# A minibinder against SpoVG, side chain by side chain

The target is putative septation protein SpoVG from Oscillospiraceae: MEITDIKVKPLQGYPRLKAIVSITLDDQLIINDIRLIETGNKTVIDFPKDTFARIHNKESFVPVPELRKTLEATAVRAYQESIGGQKNV

The starting design is a 90-residue minibinder: GPSEKILKTLRFTMEDEKGNEVRLRLDILEVGGEKRAEIEVSKRGASKEDARRAFRGFISVEHALDPEIKELVEKNGVEKQFEEKLAKLN

Computed backbone of the complex, before any changes:
Amino acid sequence: MEITDIKVKPLQGYPRLKAIVSITLDDQLIINDIRLIETGNKTVIDFPKDTFARIHNKESFVPVPELRKTLEATAVRAYQESIGGQKNV
Amino acid sequence: GPSEKILKTLRFTMEDEKGNEVRLRLDILEVGGEKRAEIEVSKRGASKEDARRAFRGFISVEHALDPEIKELVEKNGVEKQFEEKLAKLN
Repeated sequence: MEITDIKVKPLQGYPRLKAIVSITLDDQLIINDIRLIETGNKTVIDFPKDTFARIHNKESFVPVPELRKTLEATAVRAYQESIGGQKNV
Repeated sequence: GPSEKILKTLRFTMEDEKGNEVRLRLDILEVGGEKRAEIEVSKRGASKEDARRAFRGFISVEHALDPEIKELVEKNGVEKQFEEKLAKLN
């Protein structure tokens, strides 16, 4: 399973939400509205939840751990390297 | 002409809140049995410096995900290709 498309939309005006990300897997599955969140010295991704999942405290997407790690590393790296890295550099 | 085929296409888009946009496409080709890398760039409303930031982010991801792509990017002068094509945009 390979990442074949990445879209990054940086945002301003939010203390923790830094970008909206879309990732395409194998040119076959697009995951939209992934939120890139910076808290303290960590930057992580949060997968989209539909209204039903949010209300019932459930997940809409559950990548296996290795895939989740790859998606997160990819999204974070694409964002950080595109904006020139860390804030204090 | 010589046998050419696209083995893989990788894409990256950077878009700001106003809809200004940079799009990058990296093709991995096979030409006469040898792999090559070629890059395309387009932008709408974004500055050339925005495009350079997008390129840095895209290449960083591709290098981290696939060492073979890293070697092809370096060997085929993808950064030079990118700058030459960017210079032709407004």

The binder's first strand pairs with a target strand through backbone hydrogen bonds to target Thr4, Ile6 and Val8. Alongside it, the binder's first helix lies against a target helix bearing Arg77, Ala78, Glu81 and Ser82.

All structures and binding changes here are computed predictions, not measurements. Each variant is made from the best design so far.

## The helix face and its neighbouring strand

Binder Ser60 hydrogen-bonds to target Arg77, and binder Val61 rests against target Thr74, Arg77 and Ala78. What verdict would you give serine 60 to aspartate with valine 61 to phenylalanine?

Result: Unfavourable; predicted binding drops sharply, and no reliable bound structure emerges. Aspartate could complement the arginine, but it may repel nearby target Glu81, and phenylalanine may be too bulky.

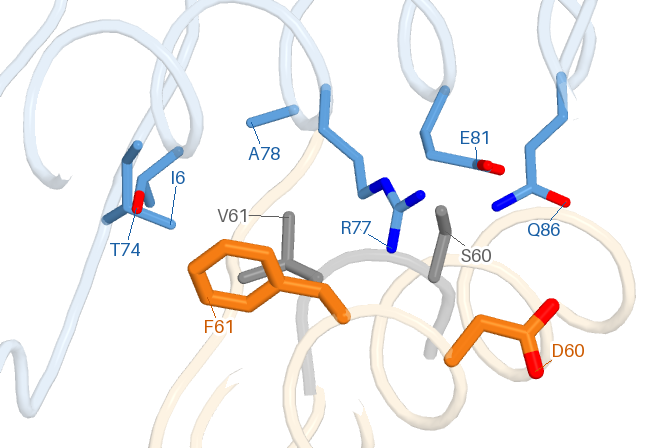
Serine 60 to aspartate and valine 61 to phenylalanine near target Arg77, Ala78 and Glu81, with old side chains gray, new ones orange and target residues blue. Here and below, any dashes link polar atoms that lie close in one sampled model; only those that persist from model to model count as bonds in the text.

Binder Arg53 touches target Ser82, while binder Gly57 only grazes target Ala78, Glu81 and Ser82. Does binding get worse or better with arginine 53 to lysine and glycine 57 to alanine?

Result: Better, by prediction, and both substitutions carry forward. Binder Ala57 settles against target Glu81, while Lys53 makes little contact. Binder Glu15 and Leu65 pick up target Lys9 and Ile3, respectively, though binder Met14 leaves target Val8 and Pro10. Alanine may fill a small gap and steady the helix, but its effect cannot be separated from lysine's.

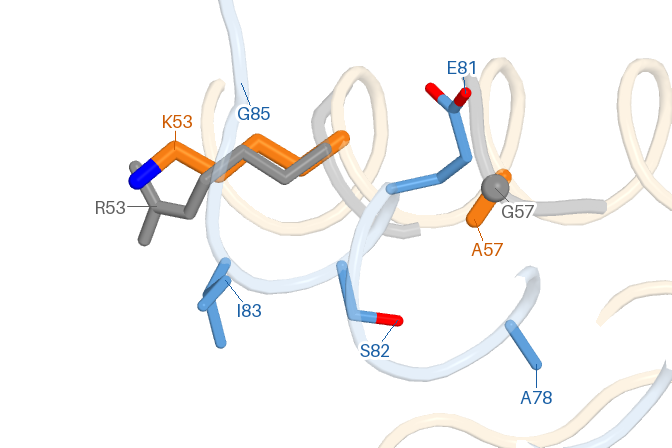
Arginine 53 to lysine and glycine 57 to alanine beside target Ala78, Glu81 and Ser82.

Binder Phe12 nestles among target Ile6, Val8 and Ala78, and Ala57 meets target Glu81. Would the design bind better or worse after phenylalanine 12 to arginine and alanine 57 to isoleucine?

Result: Far worse, the prediction says, leaving the binder's placement uncertain. A charge probably suits that hydrophobic patch poorly, and isoleucine may crowd the helices.

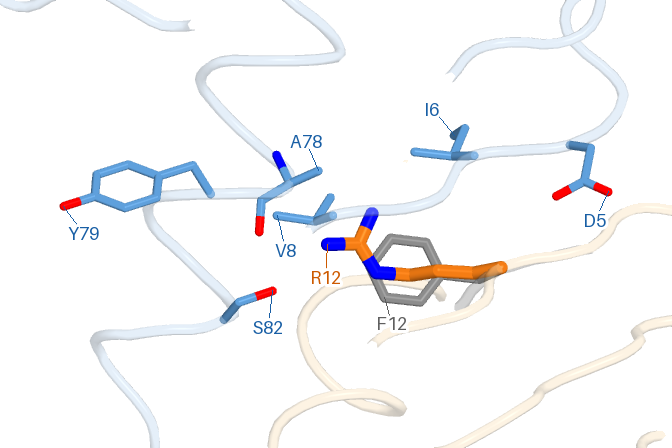
Phenylalanine 12 to arginine, overlaid on the earlier pose, among target Ile6, Val8 and Ala78.

## Along the paired strands

Binder Thr13 and Glu15 pair with the target strand, Val61 touches target Ile6, Arg77 and Ala78, and loop residue Gly77 has no steady partner. Is a variant with threonine 13 to serine, glutamate 15 to isoleucine, valine 61 to threonine and glycine 77 to asparagine predicted to bind more strongly?

Result: No, it is predicted to bind far more weakly, with no dependable interface. Serine may loosen the strand, and threonine brings polarity to a largely hydrophobic contact.

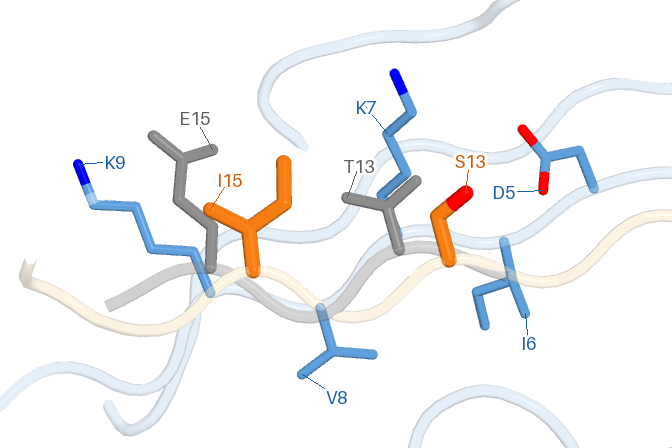
Threonine 13 to serine and glutamate 15 to isoleucine opposite target Asp5 through Lys9.

Binder Leu10 leans on target Thr4, and Ala57 on target Glu81. What is your verdict on leucine 10 to serine with alanine 57 to tyrosine?

Result: Unfavourable; computed binding falls steeply, and the complex is ill-defined. Serine probably gives up packing, while tyrosine may not fit between the helices.

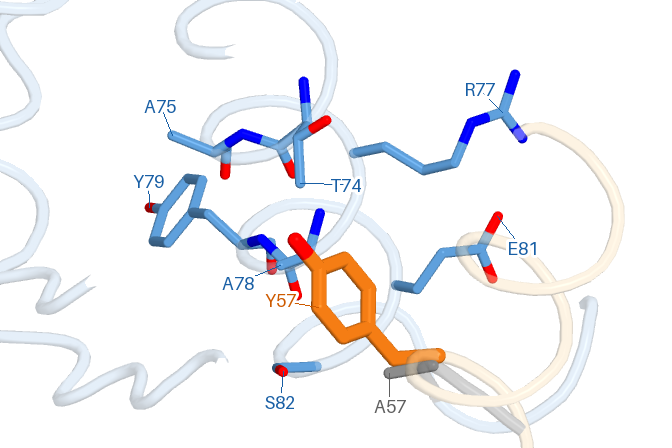
Alanine 57 to tyrosine, overlaid on the earlier pose, near target Ala78, Glu81 and Ser82.

Binder Leu10 touches target Thr4, while Glu15 touches target Lys9 and bonds to the backbone of target Val8. Does binding worsen or improve with leucine 10 to glutamate and glutamate 15 to tryptophan?

Result: It is expected to worsen greatly, and no clear binding arrangement appears. Tryptophan removes a negative charge near the target's lysines, and glutamate may be a poor replacement for leucine's packing.

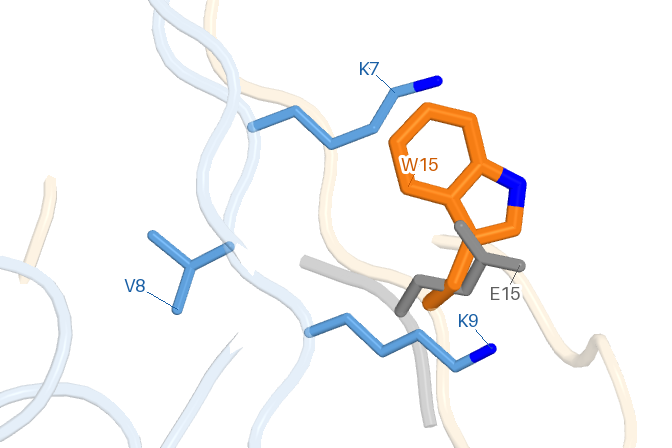
Glutamate 15 to tryptophan, overlaid on the earlier pose, beside target Lys7, Val8 and Lys9.

Binder Glu15 lies against target Val8 and Lys9, and helix residue Ala64 against target Arg77. Would binding be better or worse after glutamate 15 to glutamine and alanine 64 to isoleucine?

Result: Much worse, as modelled. Binder Gln15 keeps the backbone bond and shifts to target Lys7, while Ile64 adds contact with target Ala73. Binder Arg11 gains a salt bridge to target Asp27, but Ser60 loses its hydrogen bond to target Arg77. That loss, or the missing charge at 15, may outweigh the gains.

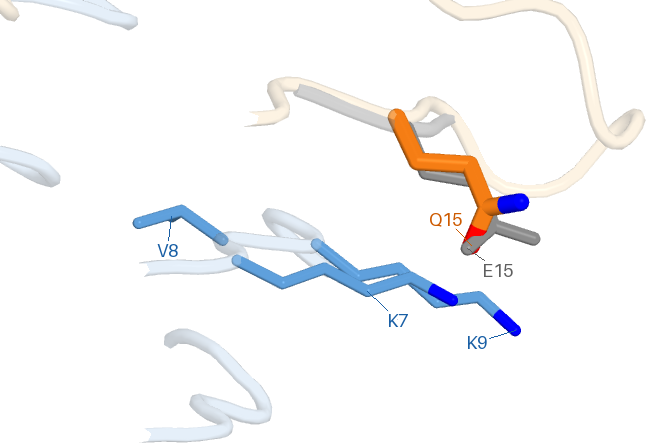
Glutamate 15 to glutamine beside target Lys7, Val8 and Lys9.

## The hydrophobic patch and the loop

Binder Phe12 occupies the hydrophobic patch, Glu15 pairs with target Val8, loop residue Glu17 meets target Leu11 and Gln12, and Leu65 touches target Ile3. How would you judge phenylalanine 12 to aspartate, glutamate 15 to glycine, glutamate 17 to lysine and leucine 65 to tyrosine together?

Result: Unfavourable; predicted binding plunges, with no trustworthy pose. A buried aspartate and a flexible glycine in the strand are both plausible causes.

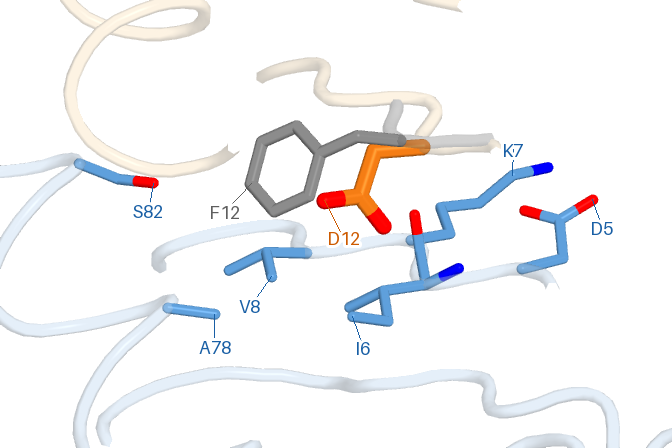
Phenylalanine 12 to aspartate, overlaid on the earlier pose, among target Ile6, Val8 and Ala78.

Binder Phe12 contacts target Ile6, Val8 and Ala78, whereas Lys53 just brushes target Glu81 and Ser82. Does binding get worse or better with phenylalanine 12 to glutamine and lysine 53 to arginine?

Result: Far worse, by prediction, and the interface is unresolved. The starting design docks with Arg53, so losing the aromatic ring is the likelier cause.

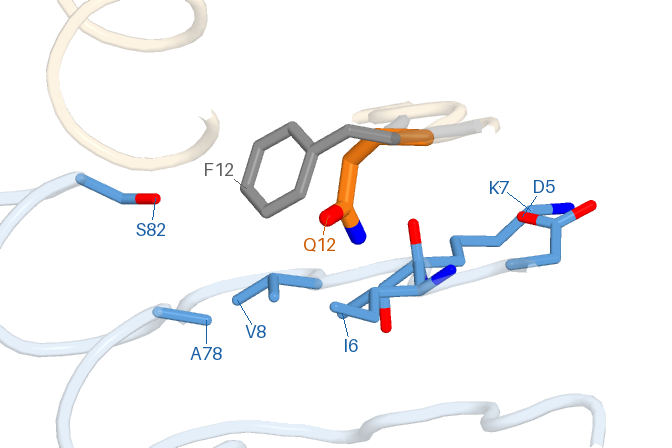
Phenylalanine 12 to glutamine, overlaid on the earlier pose, among target Ile6, Val8 and Ala78.

Binder Glu17 rests on target Leu11 and hydrogen-bonds to the backbone of target Gln12, while Lys53 skims the target helix. Would the design bind better or worse after glutamate 17 to leucine and lysine 53 to arginine?

Result: Much worse, the computation suggests, with no convincing placement. Leucine's side chain cannot make that hydrogen bond, which may anchor the loop.

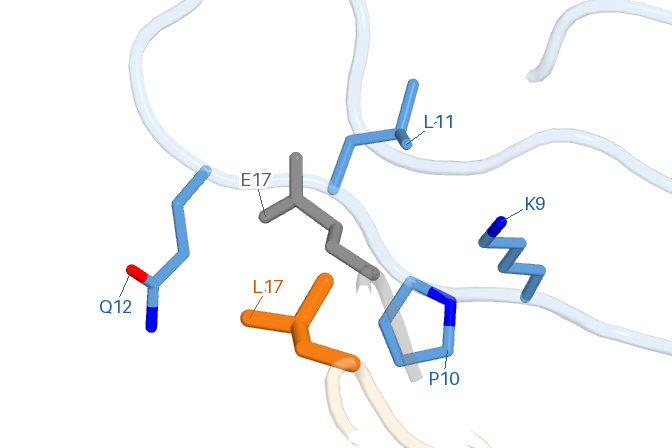
Glutamate 17 to leucine near target Pro10, Leu11 and Gln12.

## Across the strand and helix

Binder Lys8 forms a salt bridge with target Glu2, and Ser60 hydrogen-bonds to target Arg77. Is lysine 8 to alanine with serine 60 to valine predicted to strengthen binding?

Result: No, modelled binding is far weaker, and the pose is uncertain. Neither new side chain can make the old polar interaction, which may explain the drop.

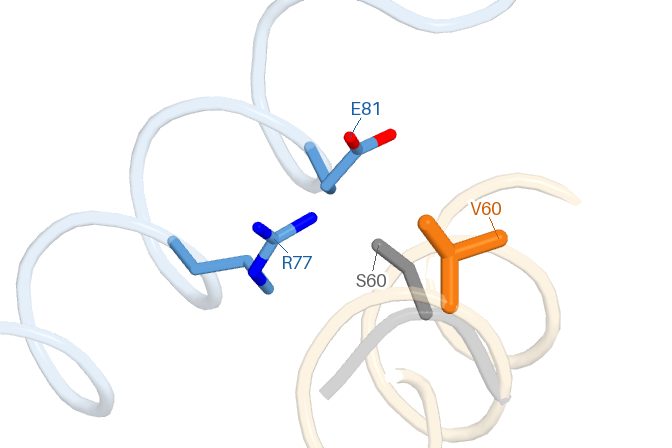
Serine 60 to valine, overlaid on the earlier pose, beside target Arg77 and Glu81.

Binder Arg11 pairs with the target strand and lies over target Asp5, while Val61 touches target Ile6, Arg77 and Ala78. What verdict fits arginine 11 to isoleucine with valine 61 to isoleucine?

Result: Unfavourable; expected binding falls a long way, without a reliable complex. Position 11 loses a positive charge beside an acidic residue, and 61 may lack room for another carbon.

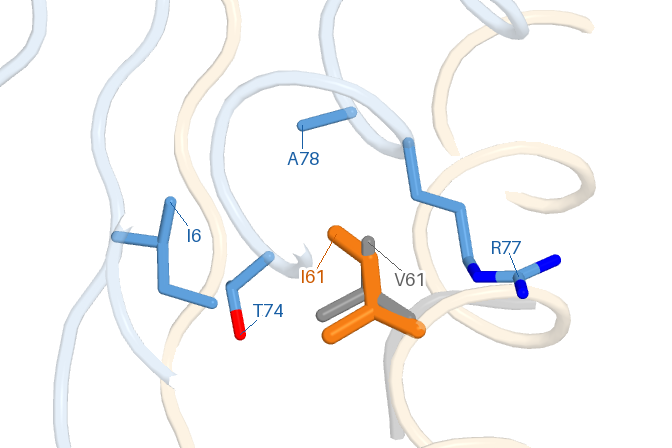
Valine 61 to isoleucine among target Ile6, Thr74, Arg77 and Ala78.

Binder Lys8, Arg11, Glu15 and Ser60 meet target Glu2, Asp5, Lys9 and Arg77, respectively. Does binding worsen or improve with lysine 8 to arginine, arginine 11 to asparagine, glutamate 15 to isoleucine and serine 60 to asparagine?

Result: It is predicted to worsen greatly, and the contacts cannot be read reliably. Removing complementary charges along the strand is one plausible reason.

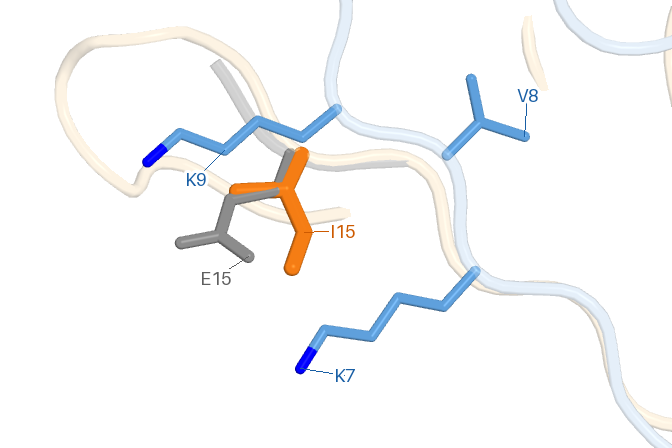
Glutamate 15 to isoleucine beside target Lys7, Val8 and Lys9.

In the binder's first helix, Glu62 grazes target Ile6 and Phe58 has no steady target contact. Nor do Glu38 in its third strand and Glu84 in its third helix. Would binding be better or worse after glutamate 38 to arginine, phenylalanine 58 to leucine, glutamate 62 to glutamine and glutamate 84 to lysine?

Result: Better, as modelled, and all four carry forward. None steadily touches the target, so their own contacts do not explain the gain. Elsewhere, binder Leu10 reaches target Ile3, Ala57 reaches target Ser82, and Arg11 bridges to target Asp27. Losses include the salt bridge from binder Lys8 to target Glu2. The effect may be indirect, through internal packing or overall charge.

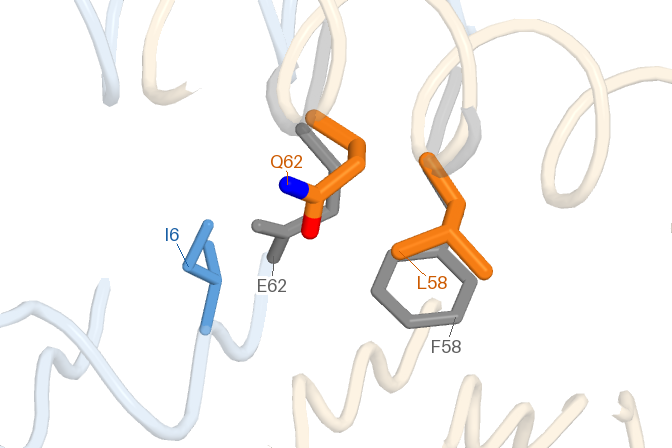
Glutamate 62 to glutamine and phenylalanine 58 to leucine, shown with target Ile6.

Binder Phe12 sits in the hydrophobic patch, Glu17 at target Leu11 and Gln12, Val61 at target Arg77 and Ala78, and Leu65 at target Ile3. Is stronger binding predicted for phenylalanine 12 to tyrosine, glutamate 17 to arginine, valine 61 to alanine and leucine 65 to histidine?

Result: No, computed binding is far weaker, with no settled pose. The variant probably erodes hydrophobic packing and disturbs the loop's hydrogen bond.

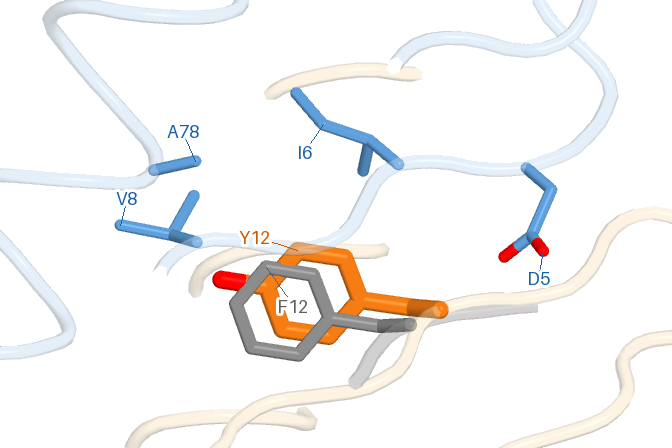
Phenylalanine 12 to tyrosine among target Ile6, Val8 and Ala78.

Binder Arg11 now forms salt bridges with target Asp5 and Asp27, and Glu15 with target Lys7. Binder Phe12 fills the patch, and Ala64 touches target Arg77. What verdict would you give arginine 11 to tyrosine, phenylalanine 12 to tyrosine, glutamate 15 to aspartate and alanine 64 to lysine?

Result: Unfavourable; predicted binding drops sharply. Backbone pairing survives, but those salt bridges vanish. Binder Tyr12 hydrogen-bonds to the backbone of target Ala78 yet loses target Val8, and Lys64 puts a positive charge beside target Arg77. Poorer charge matching probably contributes.

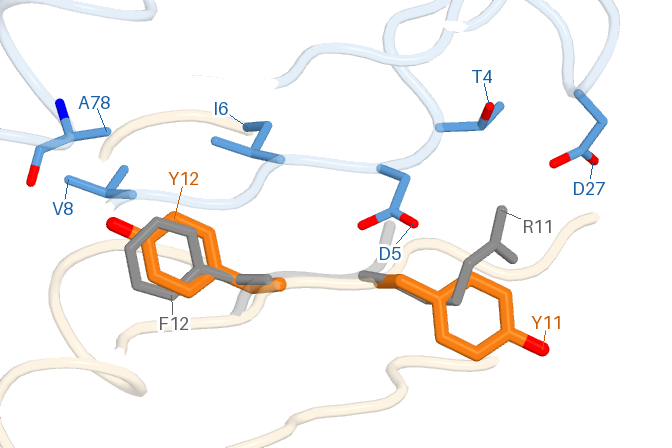
Arginine 11 to tyrosine and phenylalanine 12 to tyrosine near target Asp5, Val8, Asp27 and Ala78.

## The whole interface

The best design overall is predicted to bind far better than the start. It carries Arg38, Lys53, Ala57, Leu58, Gln62 and Lys84: GPSEKILKTLRFTMEDEKGNEVRLRLDILEVGGEKRARIEVSKRGASKEDARKAFRALISVQHALDPEIKELVEKNGVEKQFEKKLAKLN

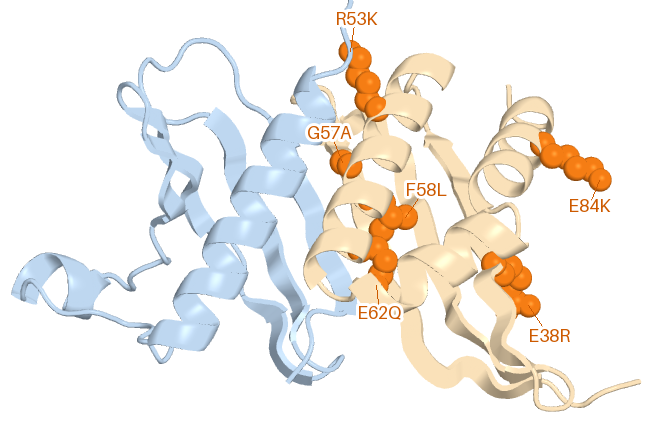
The final complex, with the target pale blue, the binder pale orange and side chains that differ from the start as orange spheres.

The predictions favor a binder strand that pairs with the target through positions 11, 13 and 15, with phenylalanine at 12 against target Ile6, Val8 and Ala78. Around it, they favor arginine at 11 for target Asp5 and Asp27, glutamate at 15 for target Lys7, and glutamate at 17 for the backbone of target Gln12. Leucines at 10 and 65 cover target Ile3.

Facing the target helix, they favor compact side chains: alanine at 57 and 64, valine at 61, and serine at 60 to hydrogen-bond with target Arg77.

Because substitutions always come in groups here, each preference is an inference. With that caution, the predictions argue against polar groups at 12, extra bulk at 57, 60, 61 or 64, and removing the charges at 11, 15 and 17.